Side-chain swaps in a minibinder against a cold shock domain-containing protein

The target is a cold shock domain-containing protein from Actinomycetes.

Target sequence: MADGNSTGRIDGVVEWFDAEQGWGALSSVETPGGCFVHFSAIATDGYRALAAGQRVRFVAEHLDFLQDGYSYRAVRVIPSELRGTQASSRNITSE

Starting binder sequence: PSSFYKYFSDKEFEIIFDILKEIFKELVGPEIDEDSEEFYLYFSRFFFSFLEILTKIKKKLLQ

Co-folded model of the target and the binder:
């Protein structure tokens, strides 16, 4: 179906998120230059905040203008952390 | 740069978002799932366009 320059559902990672201002950026190979995200696009009932390094699935729109320097803007963000993630430390530190 | 997130509180955003979502739901009818990606694709354009207008108005009132 013809669309307005949206991506399908894609995988990405939160690059940074300012919880005080409620926005940040997502990173994906499908959104070169990054993707603006406002907290209102986060599909969760409780905690509408993201953390750097958090894995997400999202839909982005390619804009004809820049949103705070970004050419992509998130339409809907689904945090992937609902399933347990094994955070692996690459080594054993002396701490 | 002019960014709407600087001109509204989280509560104001929630009020605007909820009101606009209800309006948009009435326009597209009950058969469109409000949690679908198609709904949010079009609603997102509507929502952010409206916020840009409100931001311009609020900036002029604060001058």
């Amino acid at each position: 179906m013809a669309d307005g320059n949206s991506t399908g559902r894609i995988d990405g990672v939160v690059e940074w998120f300012d919880a005080e201002q409620g926005w940040g950026a997502l990173s994906s190979v499908e959104t070169p230059g990054g993707c603006f995200v406002h907290f209102s696009a986060i599909a969760t009932d409780g905690y509408r905040a993201l953390a750097a390094g958090q894995r997400v699935r999202f839909v982005a729109e390619h804009l004809d203008f820049l949103q705070d320097g970004y050419s992509y803007r998130a339409v809907r963000v689904i945090p992937s952390e609902l399933r347990g993630t094994q955070a692996s430390s690459r080594n054993i530190t002396s701490e | 740069p002019s960014s709407f997130y600087k001109y509204f509180s989280d509560k104001e955003f929630e009020i605007i978002f909820d009101i606009l979502k209800e309006i948009f739901k009435e326009l597209v009818g009950p058969e469109i799932d409000e949690d679908s990606e198609e709904f949010y694709l079009y609603f997102s354009r509507f929502f952010f366009s409206f916020l840009e207008i409100l931001t311009k108005i609020k900036k002029k009132l604060l001058q």

However plausible they look, all structures and binding effects here are computed, not measured.

1. The first trial swaps the binder's glutamate 37 to aspartate. Glu37, in helix 2, forms a salt bridge with target Arg9 and rests against target Val59. Predicted affinity is higher, and this becomes the best design so far. Asp37 keeps both partners and adds a salt bridge to target Arg76. The shorter side chain probably places its charge where both arginines can share it.

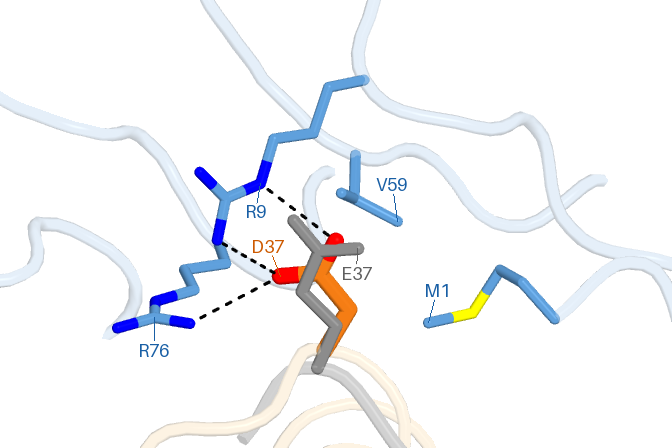
Glutamate 37 to aspartate, with the old side chain gray, the new one orange, and target Met1, Arg9, Val59 and Arg76 blue. Each close-up shows one of several predicted models, with close polar atoms joined by dashes; the discussion ignores those that don't recur across predictions.

2. Binder helix 1 takes two swaps, aspartate 10 to lysine and phenylalanine 13 to glutamine. Both old residues touch target Phe39, and Phe13 also meets target His38. The variant scores above the best design so far, and both swaps carry forward. Each keeps the Phe39 contact, while Lys10 reaches target Gly22 and Gln13 hydrogen-bonds to His38. That bond may help, but neither swap is tested alone.

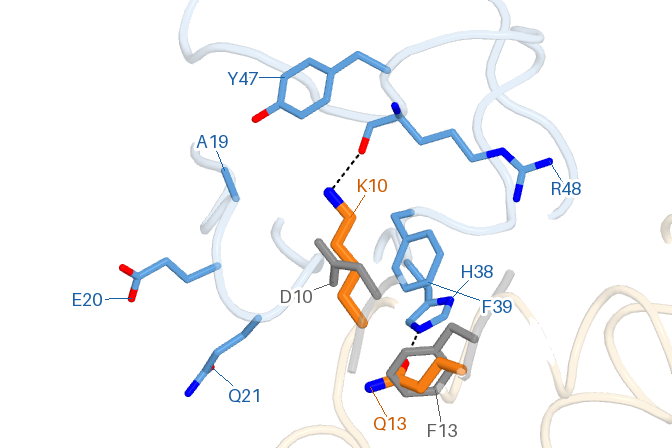
Aspartate 10 to lysine and phenylalanine 13 to glutamine, with target residues including His38 and Phe39.

3. This trial swaps the binder's phenylalanine 4 to leucine and serine 44 to threonine. Phe4 lies against target His38, while Ser44 only grazes target Arg73 and Ala74. Predicted affinity is about the same, and neither swap is kept. Leu4 makes no lasting contact, whereas Thr44 touches target Val75 and hydrogen-bonds to its backbone. A loss and a gain may cancel.

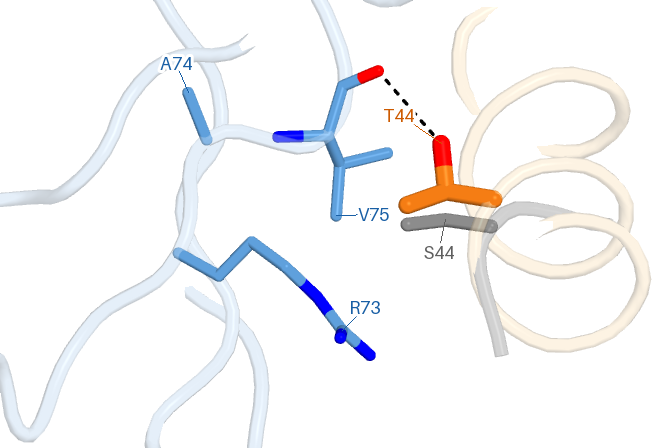
Serine 44 to threonine, with target Arg73, Ala74 and Val75.

4. In binder helix 1, the swaps are lysine 10 to asparagine and phenylalanine 17 to glutamate. Lys10 touches target Gly22 and Phe39, and Phe17 touches target Ser40. Predicted affinity is much higher, making this the best design so far. Asn10 hydrogen-bonds to the target backbone at Ala19 and Glu20, and Glu17 adds a salt bridge to target Arg48. Elsewhere, binder Asp35 pairs with target Arg76, and binder Tyr40 settles against target Ala43 and Val75. Better polar matching plausibly contributes, though the credit cannot be divided.

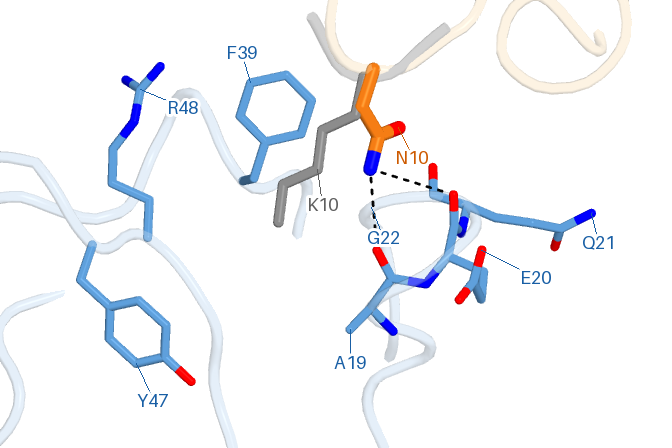
Lysine 10 to asparagine, with target residues including Ala19, Glu20 and Phe39.

5. Next come binder glutamate 17 to tyrosine and phenylalanine 48 to tyrosine. Glu17 pairs with target Arg48, and Phe48 nestles against target Phe36, His38 and Arg73. The variant scores far below the best design so far and is dropped. Tyr17 touches target Ser40 but cannot form the salt bridge, and Tyr48 keeps only Arg73. The lost charge pair, the lost aromatic packing or both could be responsible.

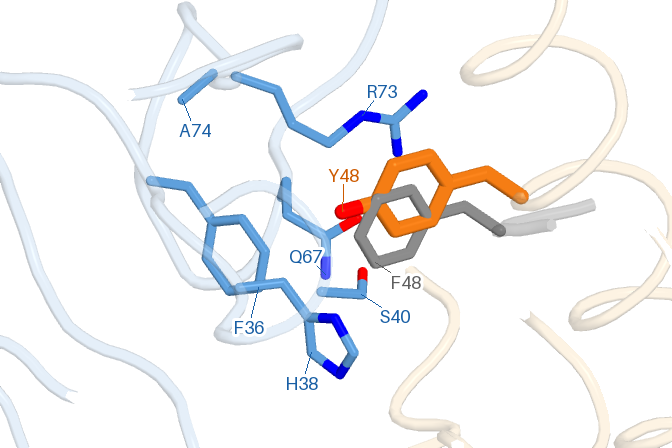
Phenylalanine 48 to tyrosine, with target residues including Phe36, His38 and Arg73.

6. A single swap, tyrosine 5 to phenylalanine, alters the binder's opening loop. Tyr5 contacts target Gln21, Trp23 and Asp68, hydrogen-bonding to the last. Predicted affinity is lower, so tyrosine stays. Phe5 lies against target Trp23, Phe36 and His38. Only a hydroxyl is removed, which suggests that the bond to Asp68 is worth more than the new aromatic contacts.

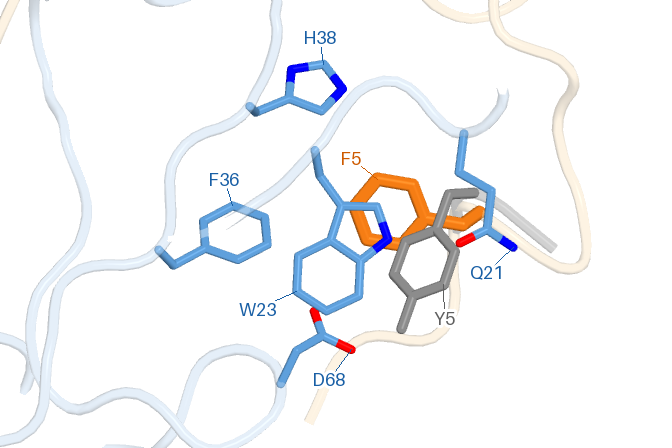
Tyrosine 5 to phenylalanine, with target Gln21, Trp23, Phe36, His38 and Asp68.

7. Binder tyrosine 5 to phenylalanine now accompanies arginine 45 to histidine. Tyr5 bonds to target Asp68, and Arg45, in helix 2, forms a salt bridge with target Glu61. This pair scores far below the best design so far and is set aside. Phe5 again lacks its hydrogen bond, while His45 holds Glu61 by a hydrogen bond in place of the salt bridge. The drop exceeds that for Phe5 alone, so the shorter, mostly neutral histidine probably adds its own cost.

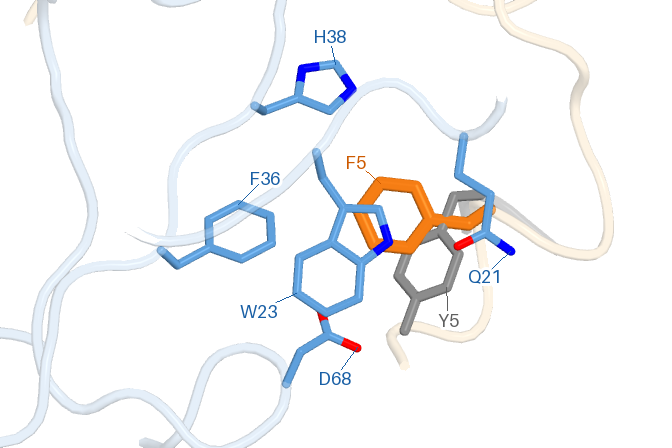
Tyrosine 5 to phenylalanine, with target residues including Trp23, Phe36 and Asp68.

8. Both swaps lie in binder helix 1: glutamate 17 to tyrosine and leucine 27 to glutamate. Glu17 meets target Ser40 and Arg48, while Leu27 has no regular target partner. Predicted affinity is much lower, and neither is kept. Tyr17 retains only Ser40, and Glu27 stays off the interface. As in trial 5, binder Asp35 and Tyr40 also lose contacts. Suspicion falls on the shared swap at position 17, although Glu27 could disturb the binder's fold.

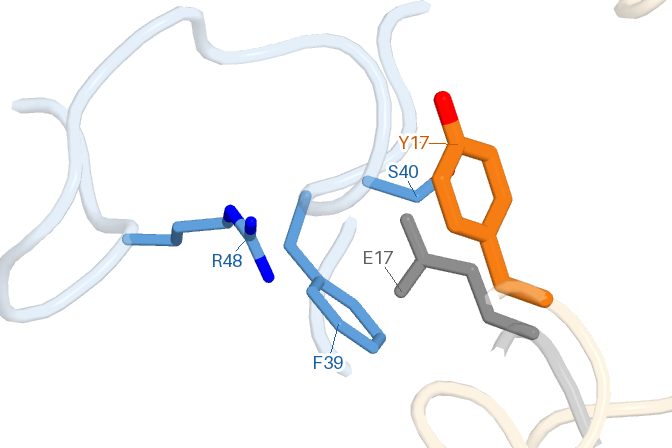
Glutamate 17 to tyrosine, with target Phe39, Ser40 and Arg48.

9. Here the binder swap is asparagine 10 to histidine. Asn10 bonds to the target backbone at Ala19 and Glu20 and touches target Phe39. The result scores below the best design so far, which keeps asparagine. His10 holds only the Phe39 contact. Its ring probably cannot meet the backbone with the geometry of the small amide.

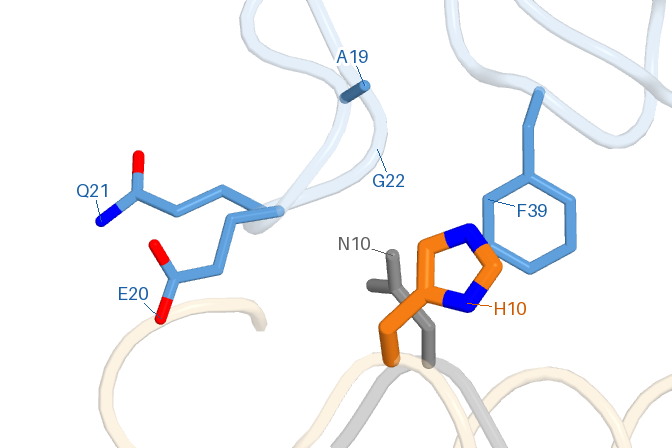
Asparagine 10 to histidine, with target residues including Ala19, Glu20 and Phe39.

10. This trial swaps binder serine 36 to tyrosine and serine 44 to tyrosine. Ser36, in the loop between the helices, brushes target Arg76, and Ser44 skims target Arg73 and Ala74. Predicted affinity is much lower, so both serines remain. Tyr36 finds no stable partner. Tyr44 contacts target Ser40, Ala41 and Val75 and bonds to the Ser40 backbone, but binder Asp35 loses its hold on Arg76. The added bulk may pry that loop away.

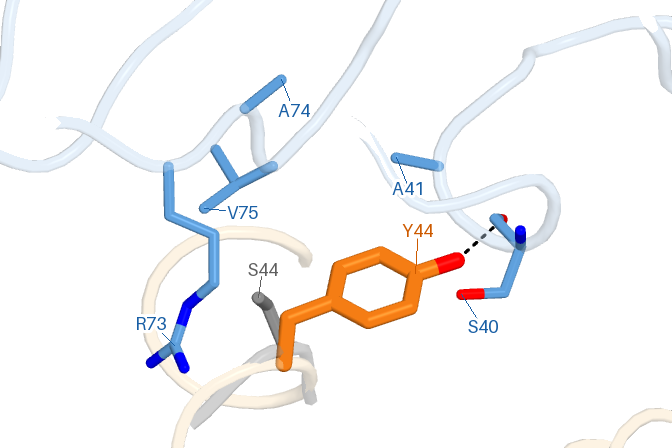
Serine 44 to tyrosine, with target residues including Ser40, Ala41 and Val75.

11. The binder's loops receive serine 2 to threonine and aspartate 35 to glutamine. Ser2 has no consistent contact, while Asp35 engages target Arg76 through a salt bridge and a backbone hydrogen bond. The variant scores about level with the best design so far and is not adopted. Thr2 grazes target Gln67 and Asp68, and Gln35 keeps only the backbone bond. This salt bridge therefore seems dispensable, unless Thr2 compensates.

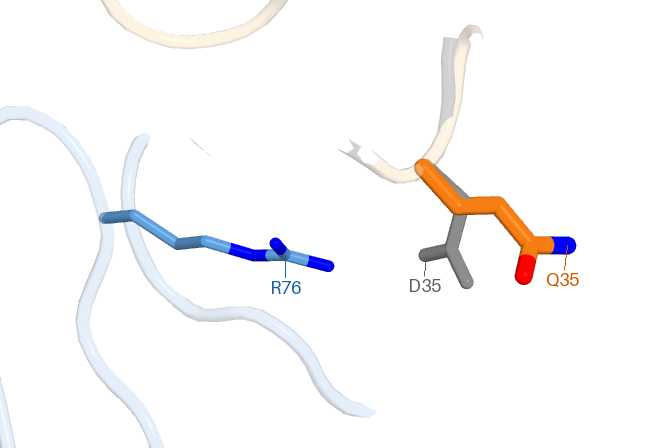
Aspartate 35 to glutamine, with target Arg76.

12. Binder serine 36 to tryptophan is tried alone. The serine makes only glancing contact with target Arg76. Predicted affinity is much lower, and the swap is discarded. The variant cannot be placed reliably on the target, so no contacts explain the result. Together with trial 10, it hints that this loop position tolerates large rings poorly.

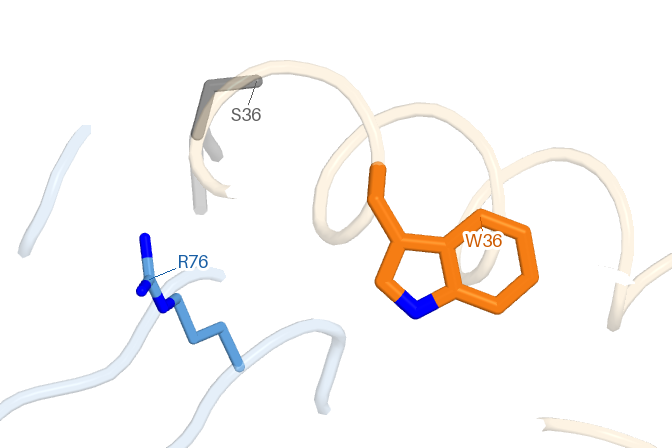
Serine 36 to tryptophan, laid onto the earlier design's pose, with target Arg76.

13. In binder helix 2, the swap is phenylalanine 48 to glutamine. The ring sits against target Phe36, His38 and Arg73. The variant scores far below the best design so far, so Phe48 stays. Gln48 touches only Arg73, and binder Glu17, Tyr40 and Arg45 lose some packing too. A flexible amide apparently cannot replace a ring that covers an aromatic patch and may steady the wider interface.

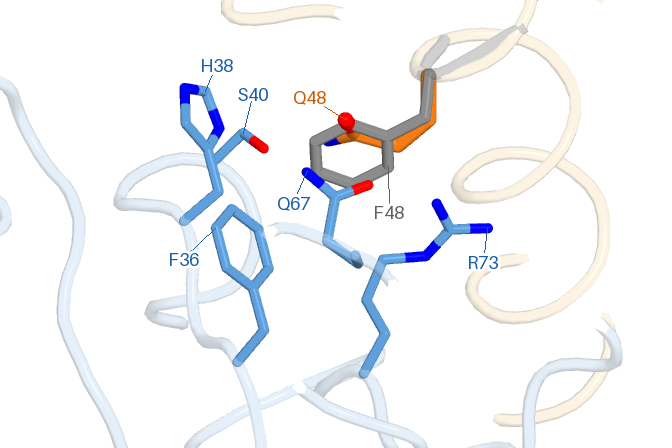
Phenylalanine 48 to glutamine, with target residues including Phe36, His38 and Arg73.

14. Binder asparagine 10 to tyrosine is paired with phenylalanine 48 to tyrosine. Asn10 bonds to the backbone of target Ala19 and Glu20, and Phe48 touches target Phe36, His38 and Arg73. Predicted affinity is lower, and neither carries forward. Tyr10 meets target Gly22, Phe39 and Tyr47 and bonds instead to the backbone of target Arg48. Tyr48 bonds to target Ser40 but leaves Phe36. The new interactions seem not to repay those they displace.

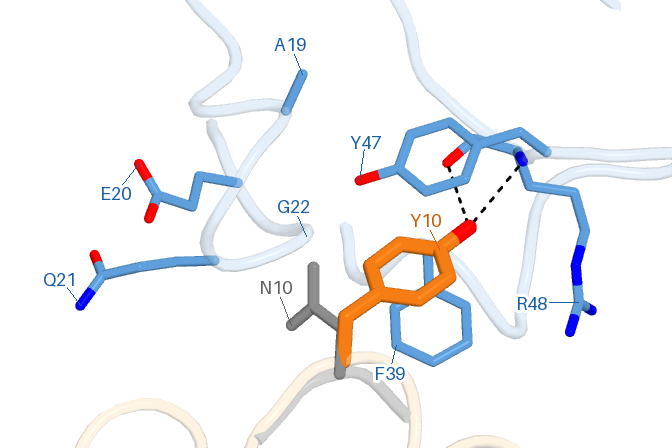
Asparagine 10 to tyrosine, with target residues including Gly22, Phe39, Tyr47 and Arg48.

15. The binder swaps are tyrosine 5 to serine and aspartate 37 to leucine. Tyr5 contacts target Gln21, Trp23 and Asp68, and Asp37 bridges target Arg9 and Arg76 beside Val59. Scoring below the best design so far, the variant is dropped. Ser5 reaches only Gln21, and Leu37 only Val59. Serine is probably too short, and leucine offers the arginines no charge, but their costs cannot be separated.

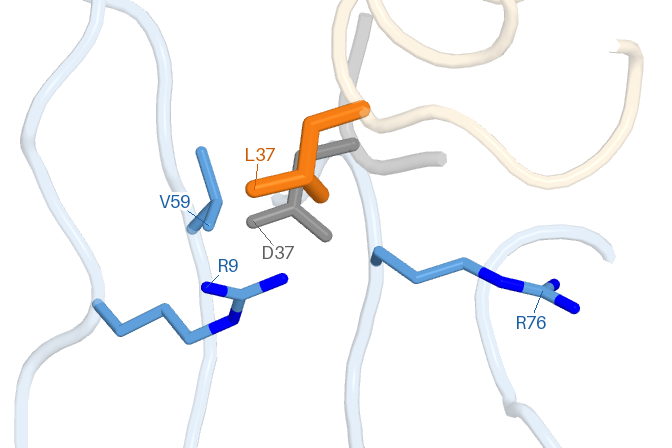
Aspartate 37 to leucine, with target Arg9, Val59 and Arg76.

16. This trial combines binder glutamine 13 to arginine with serine 44 to tyrosine. Gln13 bonds to target His38 and touches target Phe39, while Ser44 lightly meets target Arg73 and Ala74. Predicted affinity is much lower, and neither is kept. Arg13 retains its partners and bonds to the backbone of target Gln21, and Tyr44 bonds to that of target Ser40. As in trial 10, binder Asp35 loses its salt bridge and binder Tyr40 leaves target Ala43. Tyr44 may act as a wedge, though it is never tested alone.

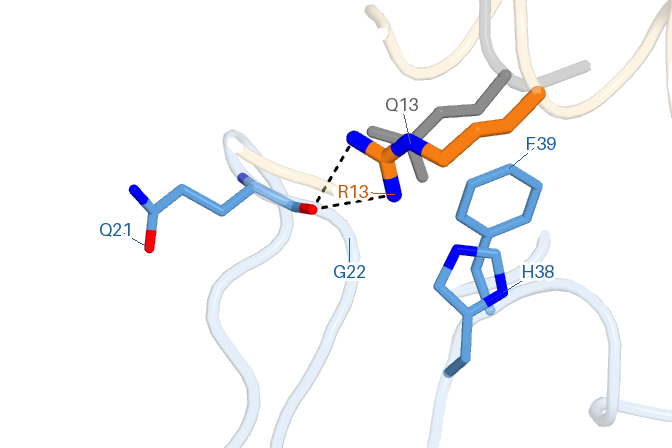
Glutamine 13 to arginine, with target Gln21, Gly22, His38 and Phe39.

The best design overall comes from trial 4. It differs from the start by carrying Asn10, Gln13, Glu17 and Asp37, and its predicted affinity is much higher.

Final binder sequence: PSSFYKYFSNKEQEIIEDILKEIFKELVGPEIDEDSDEFYLYFSRFFFSFLEILTKIKKKLLQ

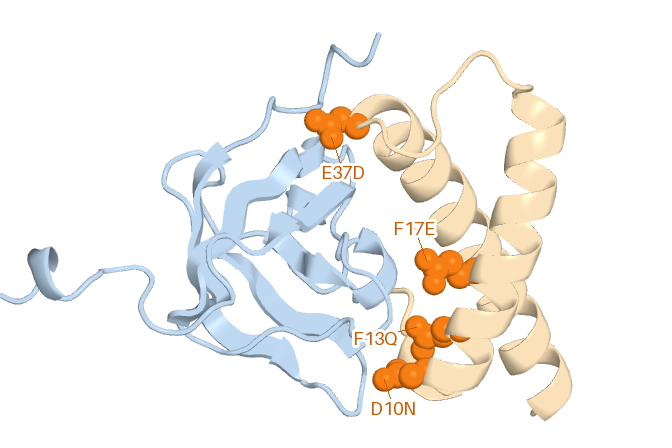
The final complex, with the target pale blue, the binder pale orange and side chains that differ from the start as orange spheres.

The predictions favor a binder that combines aromatic packing with well-placed polar groups. Single swaps support Phe48 against target Phe36 and His38, Tyr5 bonding to target Asp68, the small amide of Asn10 at the target's Ala19 and Glu20 backbone, and the short acid Asp37 between target Arg9 and Arg76. Paired swaps point, less firmly, to Gln13 at target His38, an acid at position 17 for target Arg48, and Arg45 for target Glu61.

The predictions disfavor removing the ring at binder position 48 or the hydroxyl at position 5. They also favor keeping binder positions 36 and 44 small, since every variant with a large ring at either scores far below the best design, even when that ring makes new contacts.